Mutating a minibinder against an abasic site processing protein

The starting design was a helical minibinder of 64 residues, and it had no dependable predicted position on its target, the abasic site processing protein from Paracoccaceae. Every structure and binding effect described here was computed, and none was measured.

Target sequence: MPGRIFLDQDGAALADHFGVAPADTPTGVDLAPDEELALVLPGKLITARWGMIPKGAVNARGRPVMEKLVNIRSETLHEKTAFAKIQHNRAVLPASGWYEWTGKTGRKTRWRISAPDQPLLAFAAIYDVWHMPGGRELVSFATLTCEPNADVRDIHHRMPVLLDDPAAWLAGEARPMRPAPDGTLTVEKSEL

Starting design: MTKFEKIKDFLTREGWLKDFSDQDIQDLVQAPKEEILRIRAFLNKNFTEESFQKAEDFIEKYLQ

The two are predicted to dock like this:
């Protein structure tokens, strides 16, 4: 499941691709949770934080719980009461590809995953808006995951839901939350 | 304690935490009970018969 992406398309290119109003959005070779990333909403392009943090949650010791949600399992999204208020807040995380790691701590292999026929992937996402003190709004998101296809299953037990029709998803149409077809992704060993 | 904290504490006590990212733990929190009881991804990383039984006992006692 994605925890690091790369994106070489700027906000103008993203806006053109998704048919939305342009905005300045970050690019990079190593984009991570807690960063402000490009996010496509219905009709617009924004920046938003990758990782939803539960507001006001505390553990039994009274300390804040920082259980940020980077990924949500698409199979159970509509069954969980925790997502009832946000399950229809549809977004797209644009990416040129993502990274996965295999092996043990200290001996990790990084894998770079992309589509050779697609310069841009569309990850299905759900967003939330947190209304901060002072009237500021923070938009955060999590990507949706599914079972891996044959290209990914030896690398990780989950993969992102990759949209074949991002416009239909953003419009609220029912979409199958299933893996991309086998043979559509290239998995390459990458230097750490 | 939250389900995330319970899983993380268990992995810490067993010495397995280094093999699980926070994202792996978040995915376990979200998994249906039947999938967690099988622990396919969890078992494929680090289990002997003894450690498999410990994981099953934890799931049955704490992740109901």
């Amino acid at each position: 499941m994605p925890g690091r992406i790369f994106l070489d398309q700027d906000g103008a290119a993203l806006a053109d691709h998704f048919g939305v109003a342009p905005a300045d959005t970050p690019t990079g070779v190593d984009l991570a949770p807690d960063e402000e990333l490009a996010l496509v909403l219905p009709g617009k392009l924004i920046t938003a934080r990758w990782g939803m943090i539960p507001k006001g949650a505390v553990n039994a010791r009274g300390r804040p719980v920082m259980e940020k949600l980077v990924n949500i399992r698409s199979e159970t999204l509509h069954e969980k009461t925790a997502f009832a208020k946000i399950q229809h807040n549809r977004a797209v995380l644009p990416a040129s590809g993502w990274y996965e790691w295999t092996g043990k701590t200290g001996r990790k292999t990084r894998w770079r995953i992309s589509a050779p026929d697609q310069p841009l992937l569309a990850f299905a996402a759900i967003y939330d808006v947190w209304h901060m003190p002072g009237g500021r709004e923070l938009v955060s998101f999590a990507t949706l995951t599914c079972e891996p296809n044959a290209d990914v299953r030896d690398i990780h037990h989950r993969m992102p839901v990759l949209l074949d029709d991002p416009a239909a998803w953003l419009a609220g149409e029912a979409r199958p939350m299933r893996p991309a077809p086998d043979g559509t992704l290239t998995v390459e060993k990458s230097e750490l | 304690m939250t389900k995330f904290e319970k899983i993380k504490d268990f992995l810490t006590r067993e010495g397995w935490l280094k093999d699980f990212s926070d994202q792996d733990i978040q995915d376990l929190v979200q998994a249906p009970k039947e999938e967690i009881l099988r622990i396919r991804a969890f078992l494929n990383k680090n289990f002997t018969e003894e450690s498999f039984q410990k994981a099953e006992d934890f799931i049955e006692k704490y992740l109901q």

Each trial mutated the best binder so far, called the working design, and was compared with it. Mutations always refer to the binder.

Trial 1 made N46K, exchanging a neutral amide for a positive charge in a loop. Without a settled pose, N46 had no identifiable partner. Predicted affinity for the variant stayed about the same. The binder still found no definite position, and the mutation was not kept.

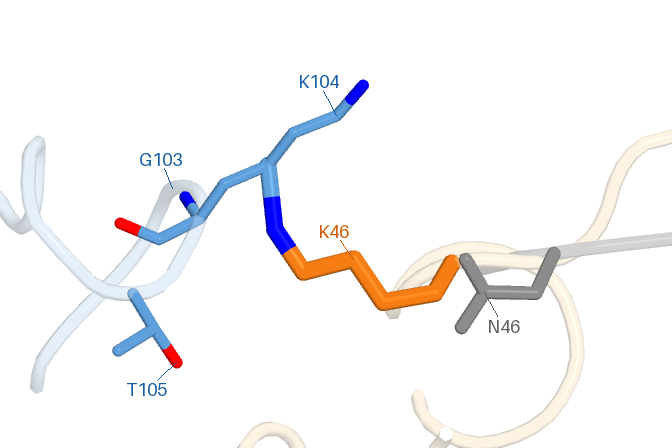
N46K near target G103, K104 and T105, with the old side chain in gray, the new one in orange and target residues in blue. Each close-up shows one of several predicted models, with close polar atoms joined by dashes; the text follows the consensus of the predictions, so the two can differ.

Trial 2 combined K18G/A31M at two loop positions, neither with known contacts. Binding to the target dropped in the model. The variant also lacked a reliable pose, so contacts could not explain the loss or assign it to either mutation. The starting design was retained.

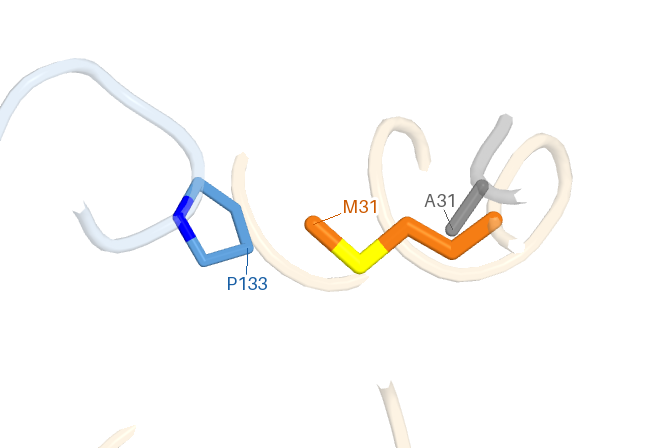
A31M near target P133, with the old binder laid onto the new pose.

Trial 3 introduced Q30W, putting a bulky aromatic ring in place of a helix 2 glutamine with no assignable partner. The calculations pointed to a probable loss in affinity. Placement remained uncertain, leaving no structural explanation, and the tryptophan was discarded.

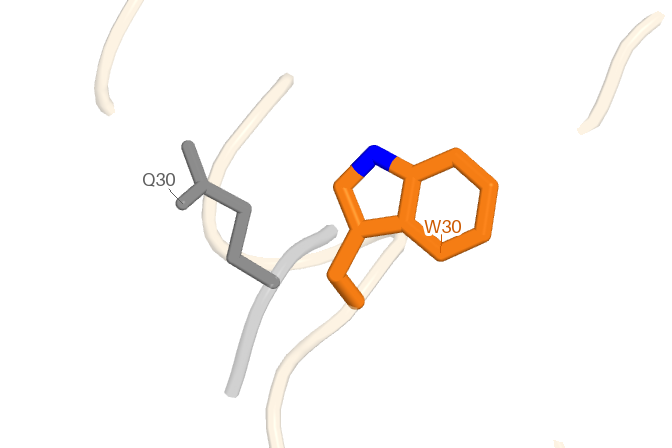
Q30W with the old binder laid onto the new pose and no target residue close enough to draw.

Trial 4 made Q23L, replacing another helix 2 glutamine that had no defined contacts. Predicted affinity rose sharply. The binder now took up a definite pose, with L23 resting against target V70. Leucine can bury its hydrocarbon surface against valine without the cost of stripping water from an amide, and this probably anchored the helix. Along the same helix, binder Q30 hydrogen bonded to the target backbone, and binder D27 paired with target R158. The Q23L variant became the working design.

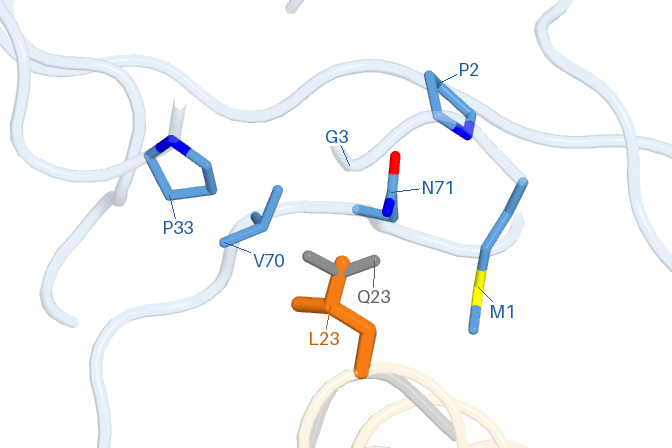
Q23L among target M1, P2, G3, P33, V70 and N71.

Trial 5 paired L23I/A31L. L23 lay against target V70, while the loop residue A31 only grazed target R73. Modelled binding fell steeply, and the defined pose disappeared. Isoleucine is as hydrophobic as leucine but branches closer to the backbone, so it may have fitted the site poorly. Alternatively, the larger residue at 31 may have crowded target R73. The trial could not distinguish these causes, and neither mutation was kept.

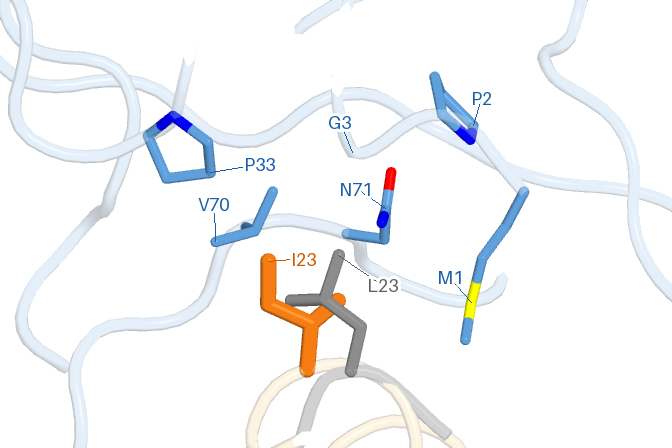
L23I laid onto the earlier pose, near target M1, P2, G3, V70 and N71.

Trial 6 tested P32D at a loop proline that made only glancing contact with target R73. The likely result, by calculation, was weaker binding. D32 formed no lasting contact with the target, despite carrying a charge complementary to the arginine. Losing proline's rigidity may have loosened the loop without any compensating salt bridge. P32 stayed.

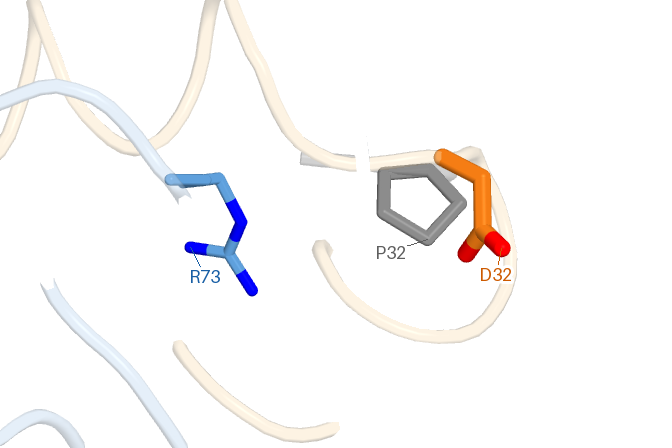
P32D beside target R73.

Trial 7 combined D19G/Q30K. D19, in a loop, brushed target K104. Q30 hydrogen bonded to the backbone of target N71 and R73 and also lay against R73. Predicted affinity went far down, and the variant could no longer be placed reliably. Lysine cannot accept a hydrogen bond as glutamine does, and it would bring a positive charge close to the arginine. Glycine may also have made its loop too flexible, so the cause remained ambiguous. The pair was dropped.

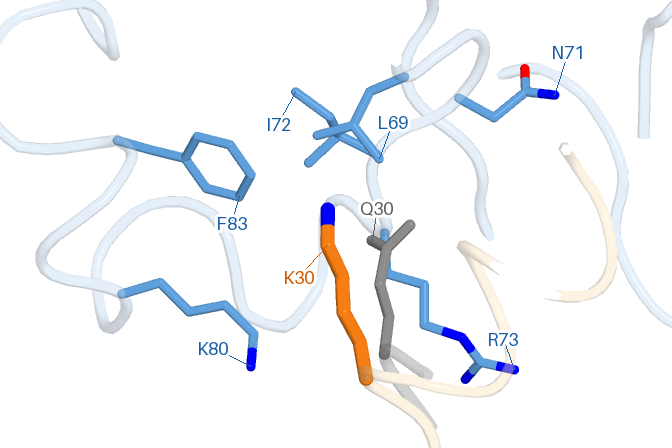
Q30K laid onto the earlier pose, near target N71, I72, R73 and K80.

Trial 8 made Q30I alone, putting a branched hydrocarbon in place of the amide that bonded to the backbone of target N71 and R73. In the model, binding weakened greatly and the pose was lost. An isoleucine side chain cannot form hydrogen bonds, which suggested that the polar tip of glutamine helped hold the binder in place. The working design was unchanged.

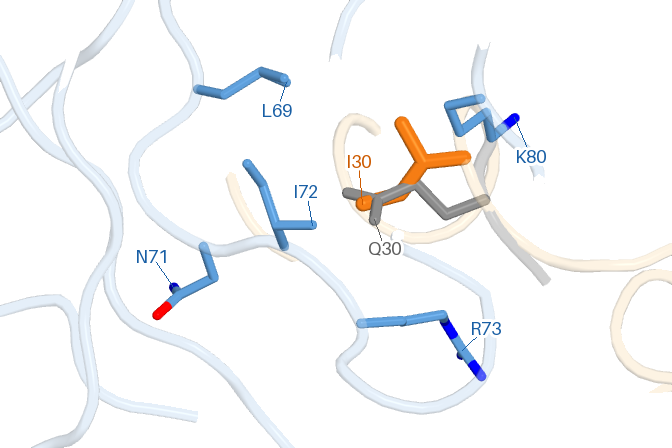
Q30I near target L69, N71, I72, R73 and K80.

Trial 9 replaced the same backbone-bonding glutamine with an unbranched, flexible side chain, Q30M. The computed verdict was a probable loss of affinity, though a smaller one than with isoleucine. M30 settled against target K80 and F83 in place of the former hydrogen bonds, and binder D27 lost both its packing and its salt bridge with target R158. The new nonpolar contacts apparently did not repay these losses. Every replacement tried at 30 had removed the amide, and every such variant had fared worse, so Q30 remained.

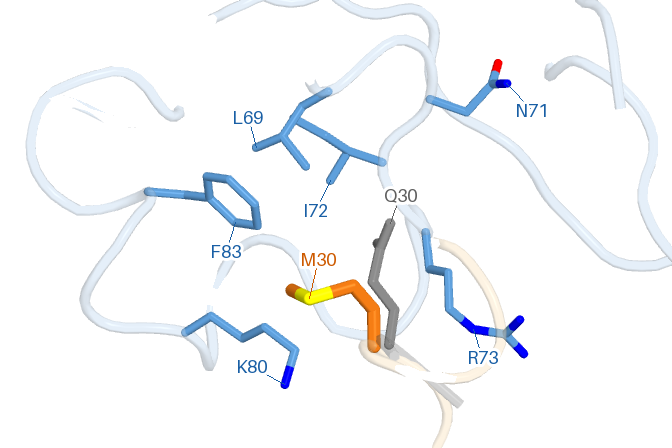
Q30M near target N71, R73, K80 and F83.

Trial 10 made D9E, lengthening an acidic side chain in helix 1 that had no persistent contact with the target. Predicted affinity was essentially unchanged. E9 found no partner either, as might be expected of a conservative change outside the interface. It was not carried forward.

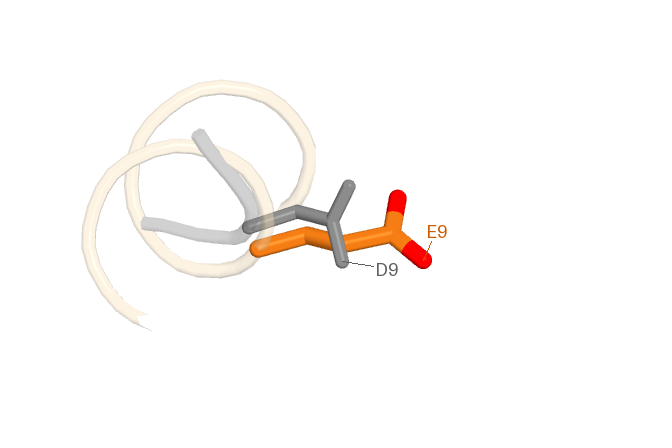
D9E, with no target residue close enough to draw.

Trial 11 introduced R40M in helix 3, removing the charge of an arginine that made no regular contact with the target. Binding rose greatly, according to the model. M40 did not engage the target either, and the only new feature was a close approach of binder E35 to target E147, a normally unfavorable meeting of like charges. The contacts therefore did not explain the gain. Methionine may have improved the binder's own packing, or one fewer positive charge may have suited a site rich in basic residues. R40M joined Q23L in the working design.

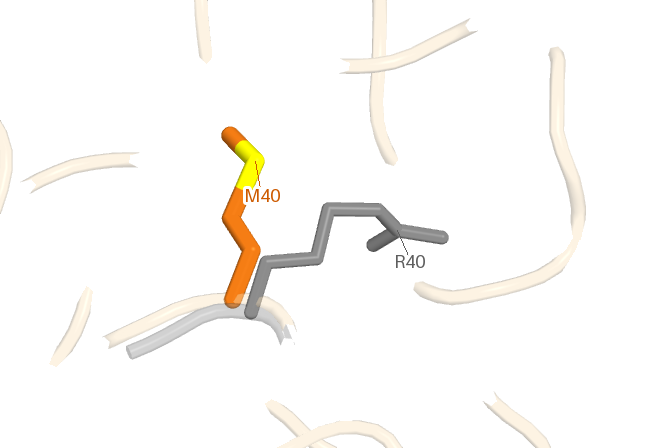
R40M, with no target residue near enough to be shown.

Trial 12 made K6L in helix 1, at a lysine that likewise had no steady partner on the target. The prediction was a large loss of affinity. L6 made no lasting contact, yet the binder shifted its pose. The effect was presumably indirect, and it showed that swapping a distant positive charge for a hydrophobic group was no general recipe. K6 was retained.

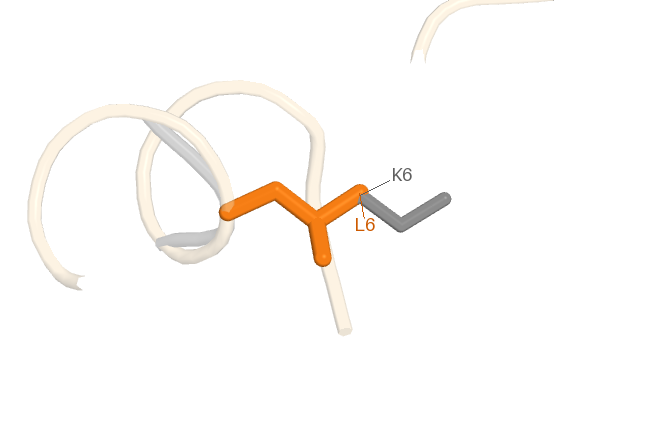
K6L with the old binder laid onto the new pose and no target residue within drawing range.

Trial 13 changed neighboring residues of helix 2 with Q26I/D27S. Q26 hydrogen bonded to the backbone of target K68 and V70 and lay against target L69. D27 formed salt bridges with target R73 and R158, hydrogen bonded to H157, and packed against M1 and R158. Predicted affinity fell sharply, and no dependable pose survived. Isoleucine lacks the amide, while serine is short and uncharged, so the pair probably dismantled much of the polar network. Their separate costs were unknown, and both were rejected.

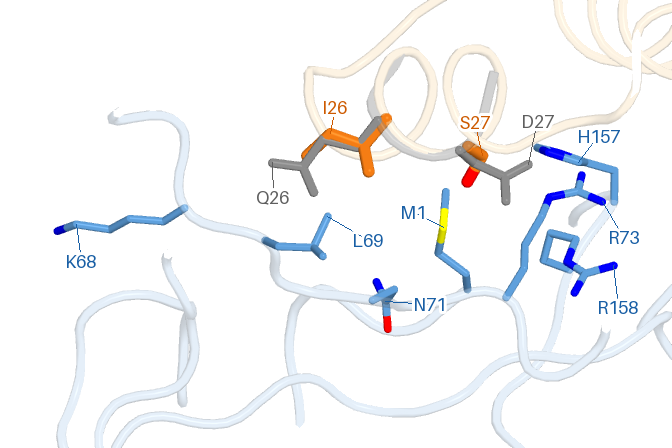
Q26I/D27S laid onto the earlier pose, near target M1, K68, L69, R73, H157 and R158.

Trial 14 combined L23Q/E35D. L23 contacted target V70, and E35, in helix 3, formed a salt bridge with target R73 while sitting near target E147. Modelled binding dropped a long way. The binder adopted a different pose, with Q23 against target R136 and D35 just reaching target W130. Removing the hydrophobic anchor could have caused this, although the shorter acid might also have failed to reach the arginine. The working design stood.

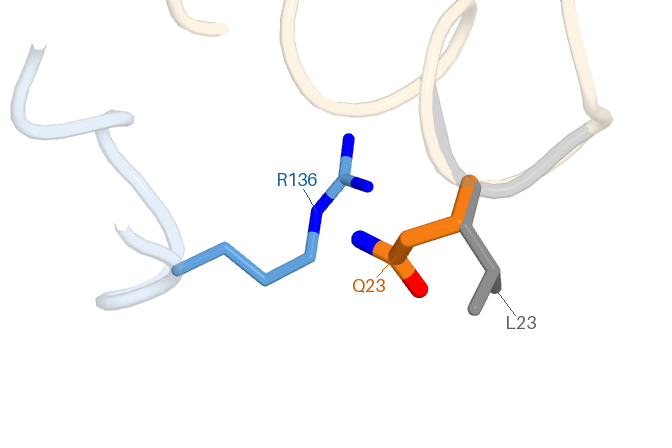
L23Q near target R136, with the old binder laid onto the new pose.

Trial 15 made D24W at a helix 2 aspartate that hydrogen bonded to target H156. The calculations indicated much weaker binding, with no trustworthy pose. Tryptophan removed a small hydrogen bond acceptor and was probably too bulky for the space beside the target's histidine loop. D24 stayed.

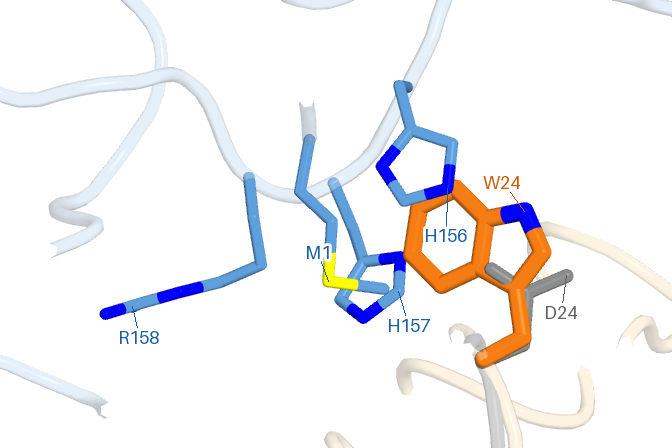
D24W laid onto the earlier pose, near target M1, H156, H157 and R158.

Trial 16 paired K18P/F52R. The loop residue K18 hydrogen bonded through its backbone to target T105, whereas F52, in helix 4, had no stable contact with the target. Predicted affinity went up. P18 kept the backbone bond, R52 stayed clear of the target, and binder L43 gained a contact with target H157. Proline may have stiffened the loop in a useful shape, or the change at 52 may have adjusted how the helices packed. Neither was tested alone, so the credit belonged to the pair, and both entered the working design.

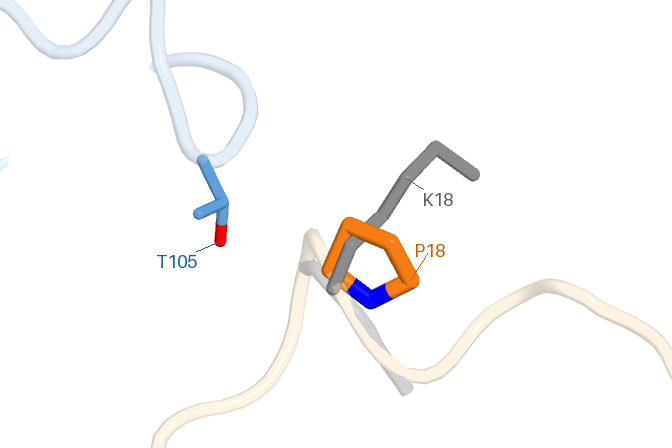
K18P beside target T105.

Trial 17 made L23Q by itself, restoring the original glutamine where leucine met target V70. Binding fell steeply in the model. The pose shifted, Q23 lay against target R136, and binder Q26 lost its hydrogen bonds to the backbone of target K68 and V70. This reversion showed that losing the leucine was enough to cause a large predicted loss, even with the later mutations present. L23 appeared to hold helix 2 where its polar neighbors could reach their partners, and it was kept.

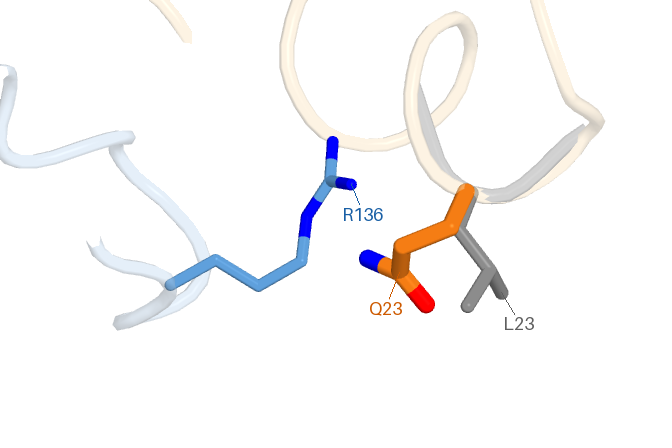
L23Q on its own near target R136, with the old binder laid onto the new pose.

The best design overall came from trial 16 and carried K18P/Q23L/R40M/F52R. Its predicted binding was far better than that of the start, and its interface was modelled with confidence.

Final design: MTKFEKIKDFLTREGWLPDFSDLDIQDLVQAPKEEILRIMAFLNKNFTEESRQKAEDFIEKYLQ

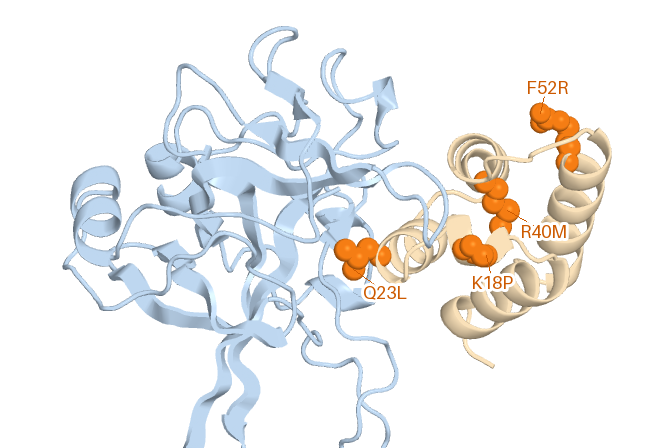
The whole final complex, with the target in pale blue, the binder in pale orange and the side chains that differ from the start as orange spheres.

For this target, the predictions favored a helix 2 that combined a hydrophobic anchor with well-placed polar groups. Leucine suited position 23, against target V70. Glutamines at 26 and 30 supplied amides for the target backbone at K68, V70, N71 and R73. Aspartate at 24 met target H156, and aspartate at 27 engaged target R73, H157 and R158. The evidence was most direct at 23, 24 and 30, which were each mutated alone.

Helix 3 completed the modelled interface. Binder E35 paired with target R73, binder R38 paired with target E147, and the hydrophobic I39, F42 and L43 gathered around target H157, with F42 also covering I155 and H156. At the edges, binder F4 lay against target E67, and the backbone of binder P18 bonded to target T105. None of these side chains was tested alone. Methionine at 40 was favored without touching the target, and P18 and R52 were favored as a pair.

The predictions argued against glutamine at 23, a bulky ring at 24, nonpolar replacements at 30, and giving up the amide at 26 together with the charge at 27. They also disfavored aspartate at 32 and leucine at 6, so even a residue with little or no target contact could not be assumed free to change.